# Mutating a nanobody against Enhancer of rudimentary homolog

The target is Enhancer of rudimentary homolog: QSHTILLVQPTKRPEGRTYADYESVNECMEGVCKMYEEHLKRMNPNSPSITYDISQLFDFIDDLADLSCLVYRADTQTYQPYNKDWIKEKIYVLLRRQAQQAGK

The starting nanobody, numbered sequentially along its chain, is: EVQLVESGGGLVKPGGSLRLSCAASGFTFSSVAVAWFRQAPGKEREFVSAINADGSTSYARSVKGRFTISRDNAKNSLYLQMNSLRAEDTAVYYCAAKLVRFDGNRVEVIYYWGQGTLVTVSS

Predicted structure:
Amino acid sequence: QSHTILLVQPTKRPEGRTYADYESVNECMEGVCKMYEEHLKRMNPNSPSITYDISQLFDFIDDLADLSCLVYRADTQTYQPYNKDWIKEKIYVLLRRQAQQAGK
Amino acid sequence: EVQLVESGGGLVKPGGSLRLSCAASGFTFSSVAVAWFRQAPGKEREFVSAINADGSTSYARSVKGRFTISRDNAKNSLYLQMNSLRAEDTAVYYCAAKLVRFDGNRVEVIYYWGQGTLVTVSS
């Protein structure tokens, strides 16, 4: 469990910067997926499900002007920064785990 | 086939408590993340709390410290203990299940919703 701060800049305009904080890396990665999934849901609000290729989520991330997170490290009492590539890798692992827990 | 049925809503005074229940059927409850959402009149549905299959929890900032989510996999039931209730907690509360399928390329997120239970916090 590591406090994690997500930093988002949707466009080149710095006034659009925002942040969110989470109690864990996994919760943060779920938050990133939710950003894209809510975008898709607005396009199709009556659908009971959302489907996409993971490459589409990764393209969405790449299109953000910036996306990074700060992960608290208790051993140093500091926050370690991570970039888009790290976030994509953690999302892939998260989705694999969630699918395994849901069974078939 | 899939059913989520909420109960436990009612009228309560500010500072009071309620416990909501959600009975689930038609899917493997123990394998799925389940959550509470709420919707006040004239507002969009908002996230309240979730509990994952591994038991880890998350809370909206507005309810953290006051609400406690739990699950009983043997009874296929989800619970929300709501303490220190405020007028702004007045809403219809929905039980939700979010199923994720992922084959390494294709992601499918399936949402199941209950009919809701009304919570009114008022003098």

Every structure and effect here is computed, judged by how a structure prediction model rates the interface, with nothing measured in a lab.

## Step 1: N105V and R106L

Q: What do N105V and R106L do in the binder's CDR3 loop?

A: The predicted effect is neutral, so the parent sequence stays. Position 105 keeps its backbone hydrogen bond to target Ile54. Leu106 still touches target Thr51 but loses arginine's Tyr52 contact and Asp53 salt bridge, suggesting that the bridge is dispensable.

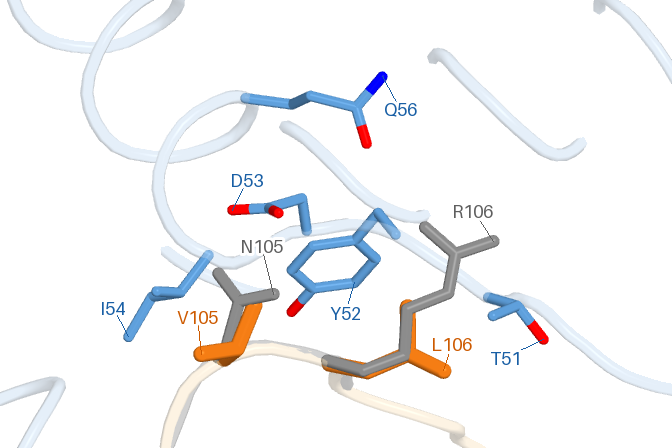
N105V and R106L near target Thr51 to Ile54, with old side chains gray, new ones orange and target residues blue. These views use one predicted model apiece and draw its polar contacts as dashes; the text counts only contacts that most of the models share.

## Step 2: T57D and N105I

Q: How does T57D, in CDR2, fare with N105I?

A: The calculation is indifferent, and neither is kept. Asp57 gives up only a glancing contact with target Glu23, while Ile105 preserves the backbone bond to target Ile54.

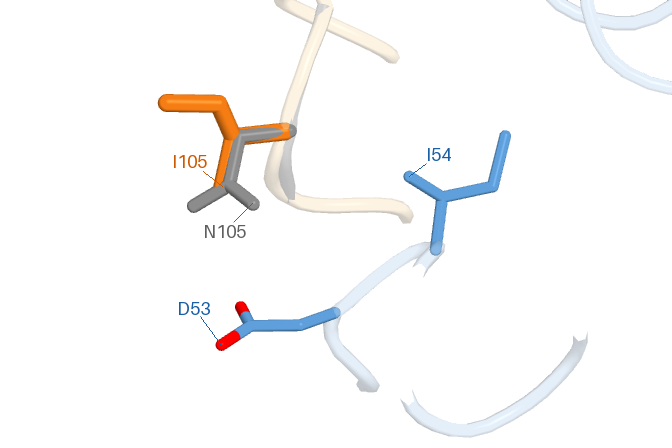
N105I beside target Asp53 and Ile54.

## Step 3: A33I and N105D

Q: What follows from A33I, in CDR1, with N105D?

A: The pair is favored by the calculation and enters the parent sequence. Ile33 reaches target Gln98, where alanine had no steady contact. Asp105 adds packing to its backbone bond with target Ile54, and the backbones of binder Phe102 and Gly104 gain hydrogen bonds to target Arg96. Either mutation could be responsible.

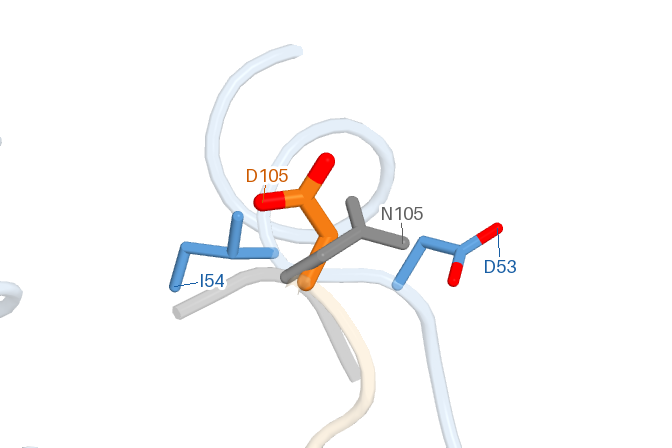
N105D beside target Asp53 and Ile54.

## Step 4: F102M and V109I

Q: Do the hydrophobic CDR3 swaps F102M and V109I matter?

A: The prediction hardly moves, and the parent sequence stands. Met102 keeps target Leu95 and Arg96 as neighbors but trades Ile54 and Tyr92 for Ala99. The larger Ile109 adds contact with target Glu37 and Tyr52, so gains may offset losses.

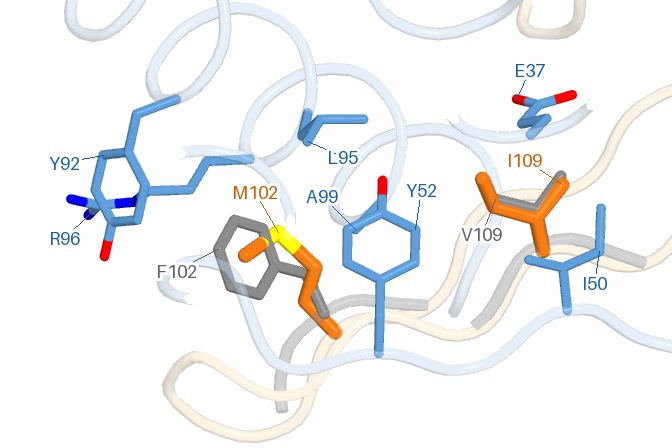
F102M and V109I with target Glu37, Tyr52, Tyr92, Leu95 and Arg96.

## Step 5: S31N and D54E

Q: What happens with S31N in CDR1 and D54E in CDR2?

A: The predicted effect is strongly positive, and both are kept. Asn31 rests against target Gln101, whose backbone serine had bonded. Position 54 exchanges a salt bridge with target Arg97 for hydrogen bonds to Ser24 and Asn26, and its CDR2 neighbors gain contact with target Glu23, Glu27 and Glu30. Glutamate's extra length may seat the loop better, though this step cannot separate the mutations.

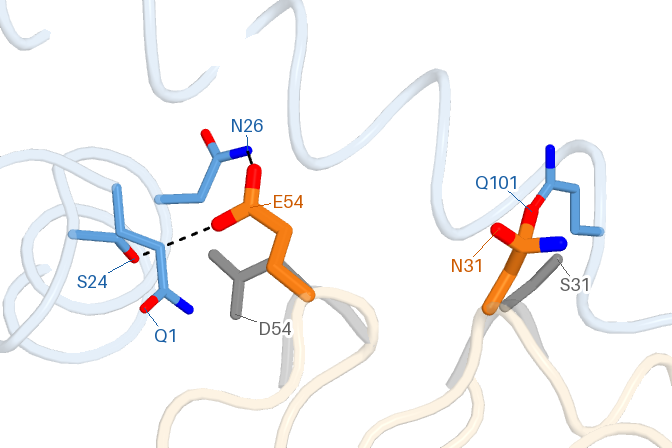
S31N and D54E near target Ser24, Asn26 and Gln101, with the old binder laid onto the new pose.

## Step 6: K98R

Q: Does K98R, which preserves a CDR3 charge, make a difference?

A: The calculation favors it, and it joins the parent sequence. Arg98 retains the salt bridge to target Glu37 and adds a hydrogen bond to target Gln98, probably because its broad guanidinium group can serve both partners.

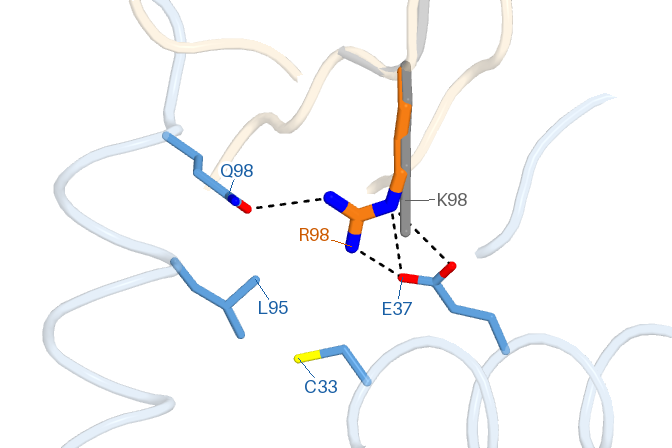
K98R with target Glu37 and Gln98.

## Step 7: S58R and F102M

Q: What about S58R, in CDR2, with F102M?

A: No clear change is predicted, so neither is adopted. Ser58 only grazes target Glu27, whereas Arg58 forms a salt bridge with it and reaches Asp21 and Tyr22. Met102 again loses target Ile54 and Tyr92 while gaining Ala99.

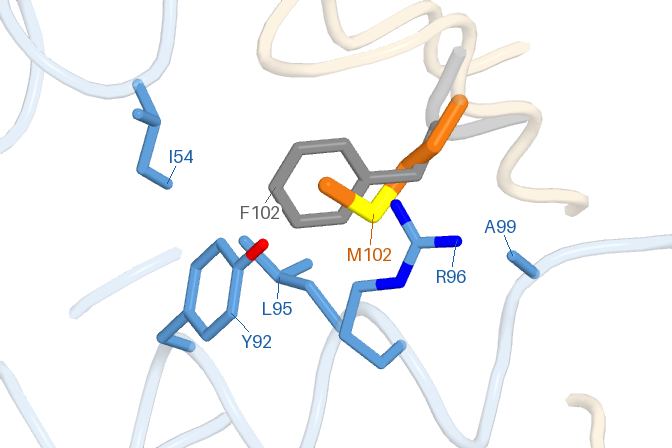
F102M among target Ile54, Tyr92, Leu95, Arg96 and Ala99.

## Step 8: E54Y and R106Y

Q: How do the tyrosines of E54Y and R106Y fare?

A: They are strongly disfavored and discarded. Tyr54 still touches target Asn26 but hydrogen bonds to Arg97 instead, and nearby CDR2 bonds to target Ser24 and Glu23 disappear. Tyr106 leaves target Thr51 for Asp53. Either change could carry the cost.

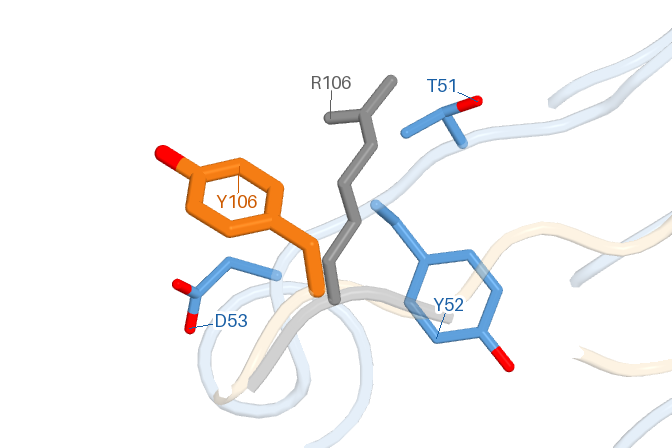
R106Y beside target Thr51, Tyr52 and Asp53.

## Step 9: R98Y

Q: What does an aromatic ring do in R98Y?

A: Its predicted effect is negative, so Arg98 stays. Tyrosine lies against target Lys34 and hydrogen bonds to Glu37, but the salt bridge and the bond to target Gln98 are gone. A positive charge seems to suit this spot better.

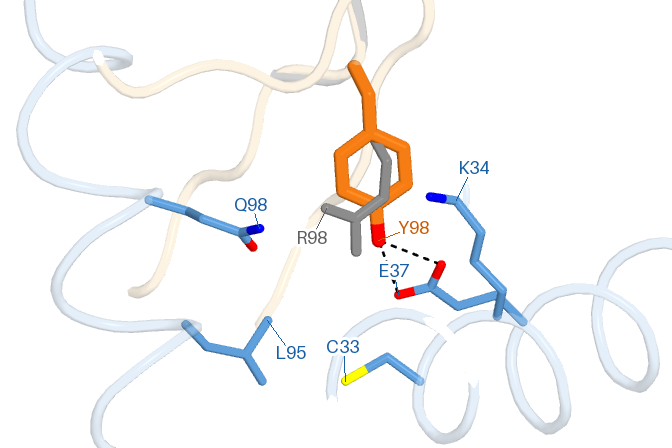
R98Y with target Lys34, Glu37 and Gln98.

## Step 10: E54S

Q: What if E54S puts a small polar residue in CDR2?

A: The calculation strongly disfavors it, and it is dropped. Serine loses target Asn26 and merely brushes Glu27, while binder Ser56 and Thr57 lose their bonds to target Ser24 and Glu23. It is probably too short to anchor the loop.

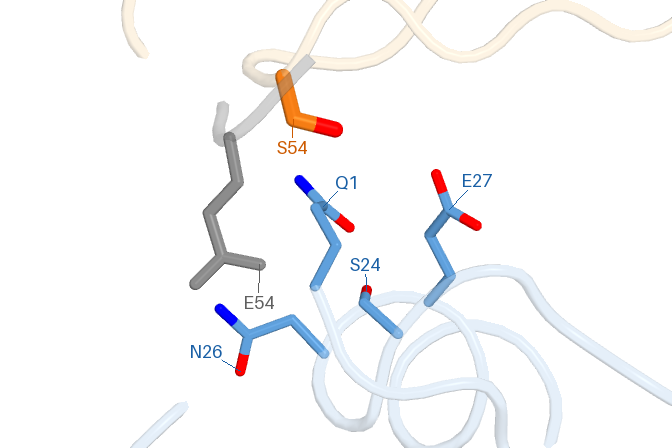
E54S near target Ser24, Asn26 and Glu27.

## Step 11: N31H and V100S

Q: What comes of combining N31H with V100S in CDR3?

A: A large negative effect is predicted, leaving the parent sequence unchanged. His31 contacts target Gln101 in place of Arg97, Gln98 and Gln100, which Asn31 engages in the current parent sequence. Ser100 hydrogen bonds to target Gln98 but loses valine's backbone bond to Gln100. The pose shifts, and binder Glu54 leaves target Asn26 and sits near the like-charged Glu30. Neither mutation can be singled out.

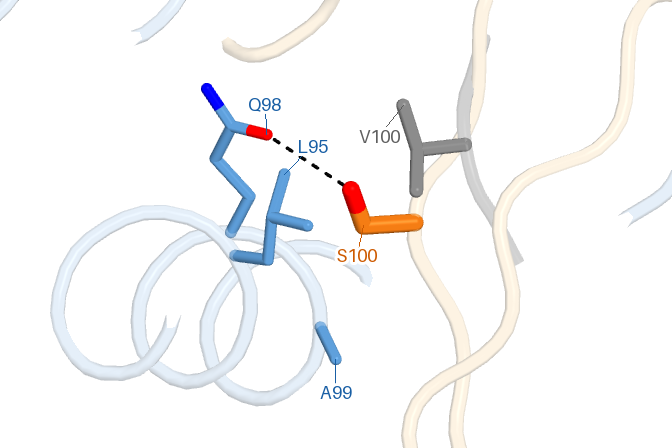
V100S beside target Leu95, Gln98 and Ala99.

## Step 12: E54Y

Q: What does E54Y do alone?

A: It is strongly disfavored, and Glu54 remains. The ring touches target Asn26, but its hydrogen bond again goes to Arg97, suggesting that contact with Asn26 is not enough. This mutation could account for step 8 without R106Y.

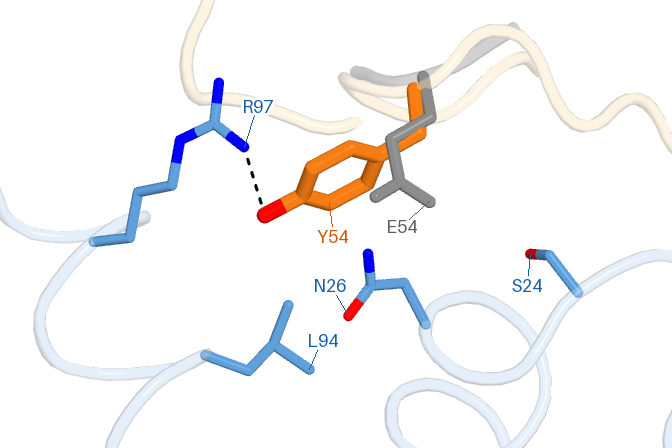
E54Y with target Asn26 and Arg97.

## Step 13: I33T and R106T

Q: How do the threonines of I33T and R106T compare?

A: The predicted effect is negative, and both are dropped. Thr33 keeps isoleucine's current contact with target Glu30 and adds a hydrogen bond, but binder Asn52 loses its hold on that glutamate. Thr106 only skims target Thr51, which arginine bonded. Either loss may contribute.

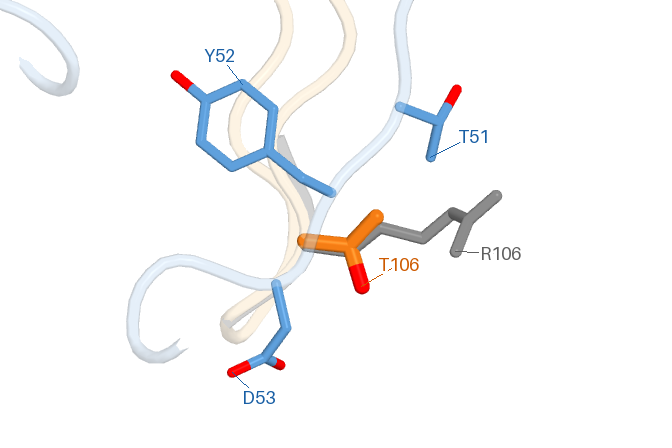
R106T beside target Thr51, Tyr52 and Asp53.

## Step 14: N52F and R106G

Q: What if N52F adds bulk to CDR2 while R106G removes it from CDR3?

A: The calculation strongly disfavors the pair, so the parent sequence holds. Phe52 lies against target Asn26, Glu27 and Glu30 but cannot replace asparagine's hydrogen bond to Glu30. Gly106 loses target Thr51. A nonpolar ring may suit this acidic patch poorly, or glycine may loosen CDR3.

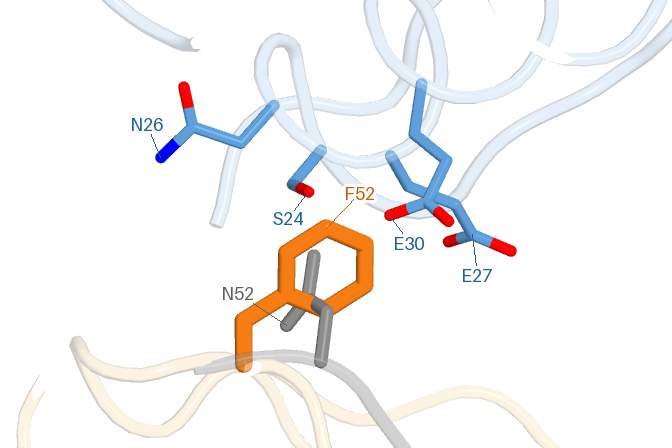
N52F near target Asn26, Glu27 and Glu30.

## Step 15: S58R

Q: What does S58R do by itself?

A: It comes out neutral in the calculation and is not kept. Arginine again replaces serine's faint contact with a salt bridge to target Glu27, a bond to the Asp21 backbone and packing against Tyr22. These added contacts leave the flat result unexplained.

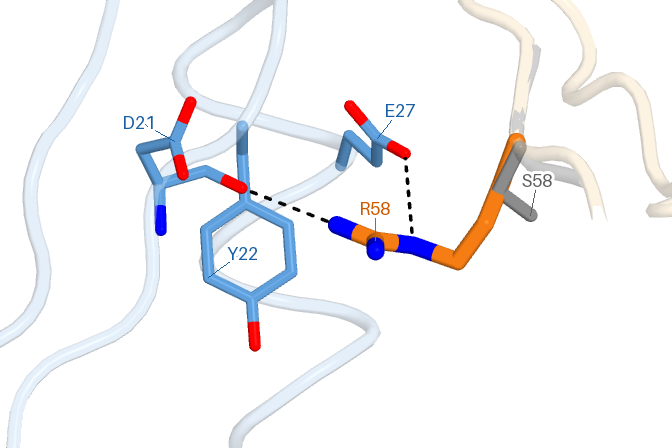
S58R with target Asp21, Tyr22 and Glu27.

## Step 16: E54T

Q: How does a branched polar side chain fare in E54T?

A: The predicted effect is strongly negative, and Glu54 stays. Threonine loses target Asn26 and finds no steady partner, and the neighboring bonds to target Ser24 and Glu23 vanish. As with serine, short reach is a likely cause.

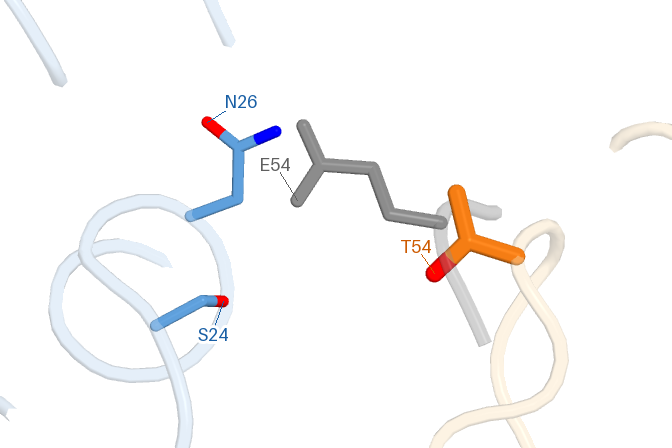
E54T near target Ser24 and Asn26.

## Step 17: T28E and G104D

Q: What do the added acids of T28E in CDR1 and G104D in CDR3 do?

A: They are neither favored nor disfavored, and are not adopted. Position 28 keeps its backbone bond to target Gln100. Asp104 loses glycine's bond to target Arg96, at no evident net cost.

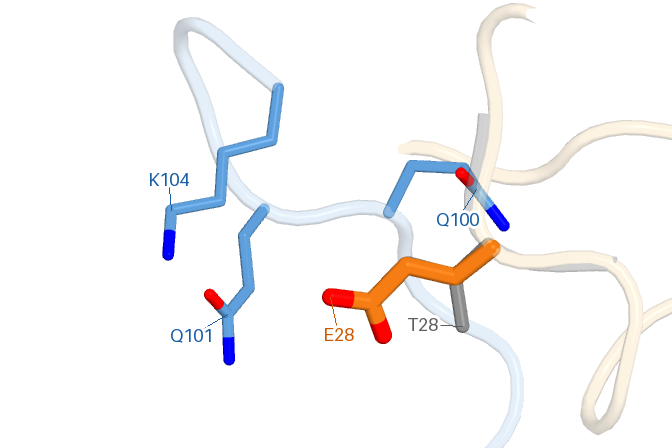
T28E near target Gln100, Gln101 and Lys104.

## What this target wants

The best design carries S31N, A33I, D54E, K98R and N105D. It is strongly favored over the start and has a confidently predicted interface: EVQLVESGGGLVKPGGSLRLSCAASGFTFSNVIVAWFRQAPGKEREFVSAINAEGSTSYARSVKGRFTISRDNAKNSLYLQMNSLRAEDTAVYYCAARLVRFDGDRVEVIYYWGQGTLVTVSS

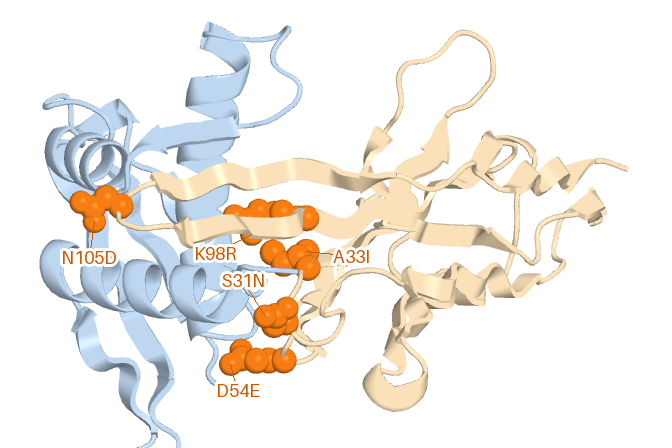
The final complex, with the target pale blue, the binder pale orange and mutated side chains as orange spheres.

The predictions most clearly favor glutamate at binder position 54, apparently for its reach and hydrogen bond to target Asn26, and arginine at 98, linking target Glu37 and Gln98. They argue against serine, threonine or tyrosine at 54 and tyrosine at 98.

With less certainty, since the evidence comes from paired mutations, they favor binder Asn31 and Val100 near target Gln98 and Gln100, and binder Ile33 and a polar Asn52 against target Glu30.

Binder positions 105, 107 and 109 pair through their backbones with the target stretch from Ile50 to Ile54, and several side chains are tolerated at 105. A hydrophobic residue at 102 covers target Leu95 and Arg96. Overall, the predictions favor preserving this pairing and the CDR2 hydrogen bonds, while extra contacts, such as those of binder Arg58, need not bring any gain.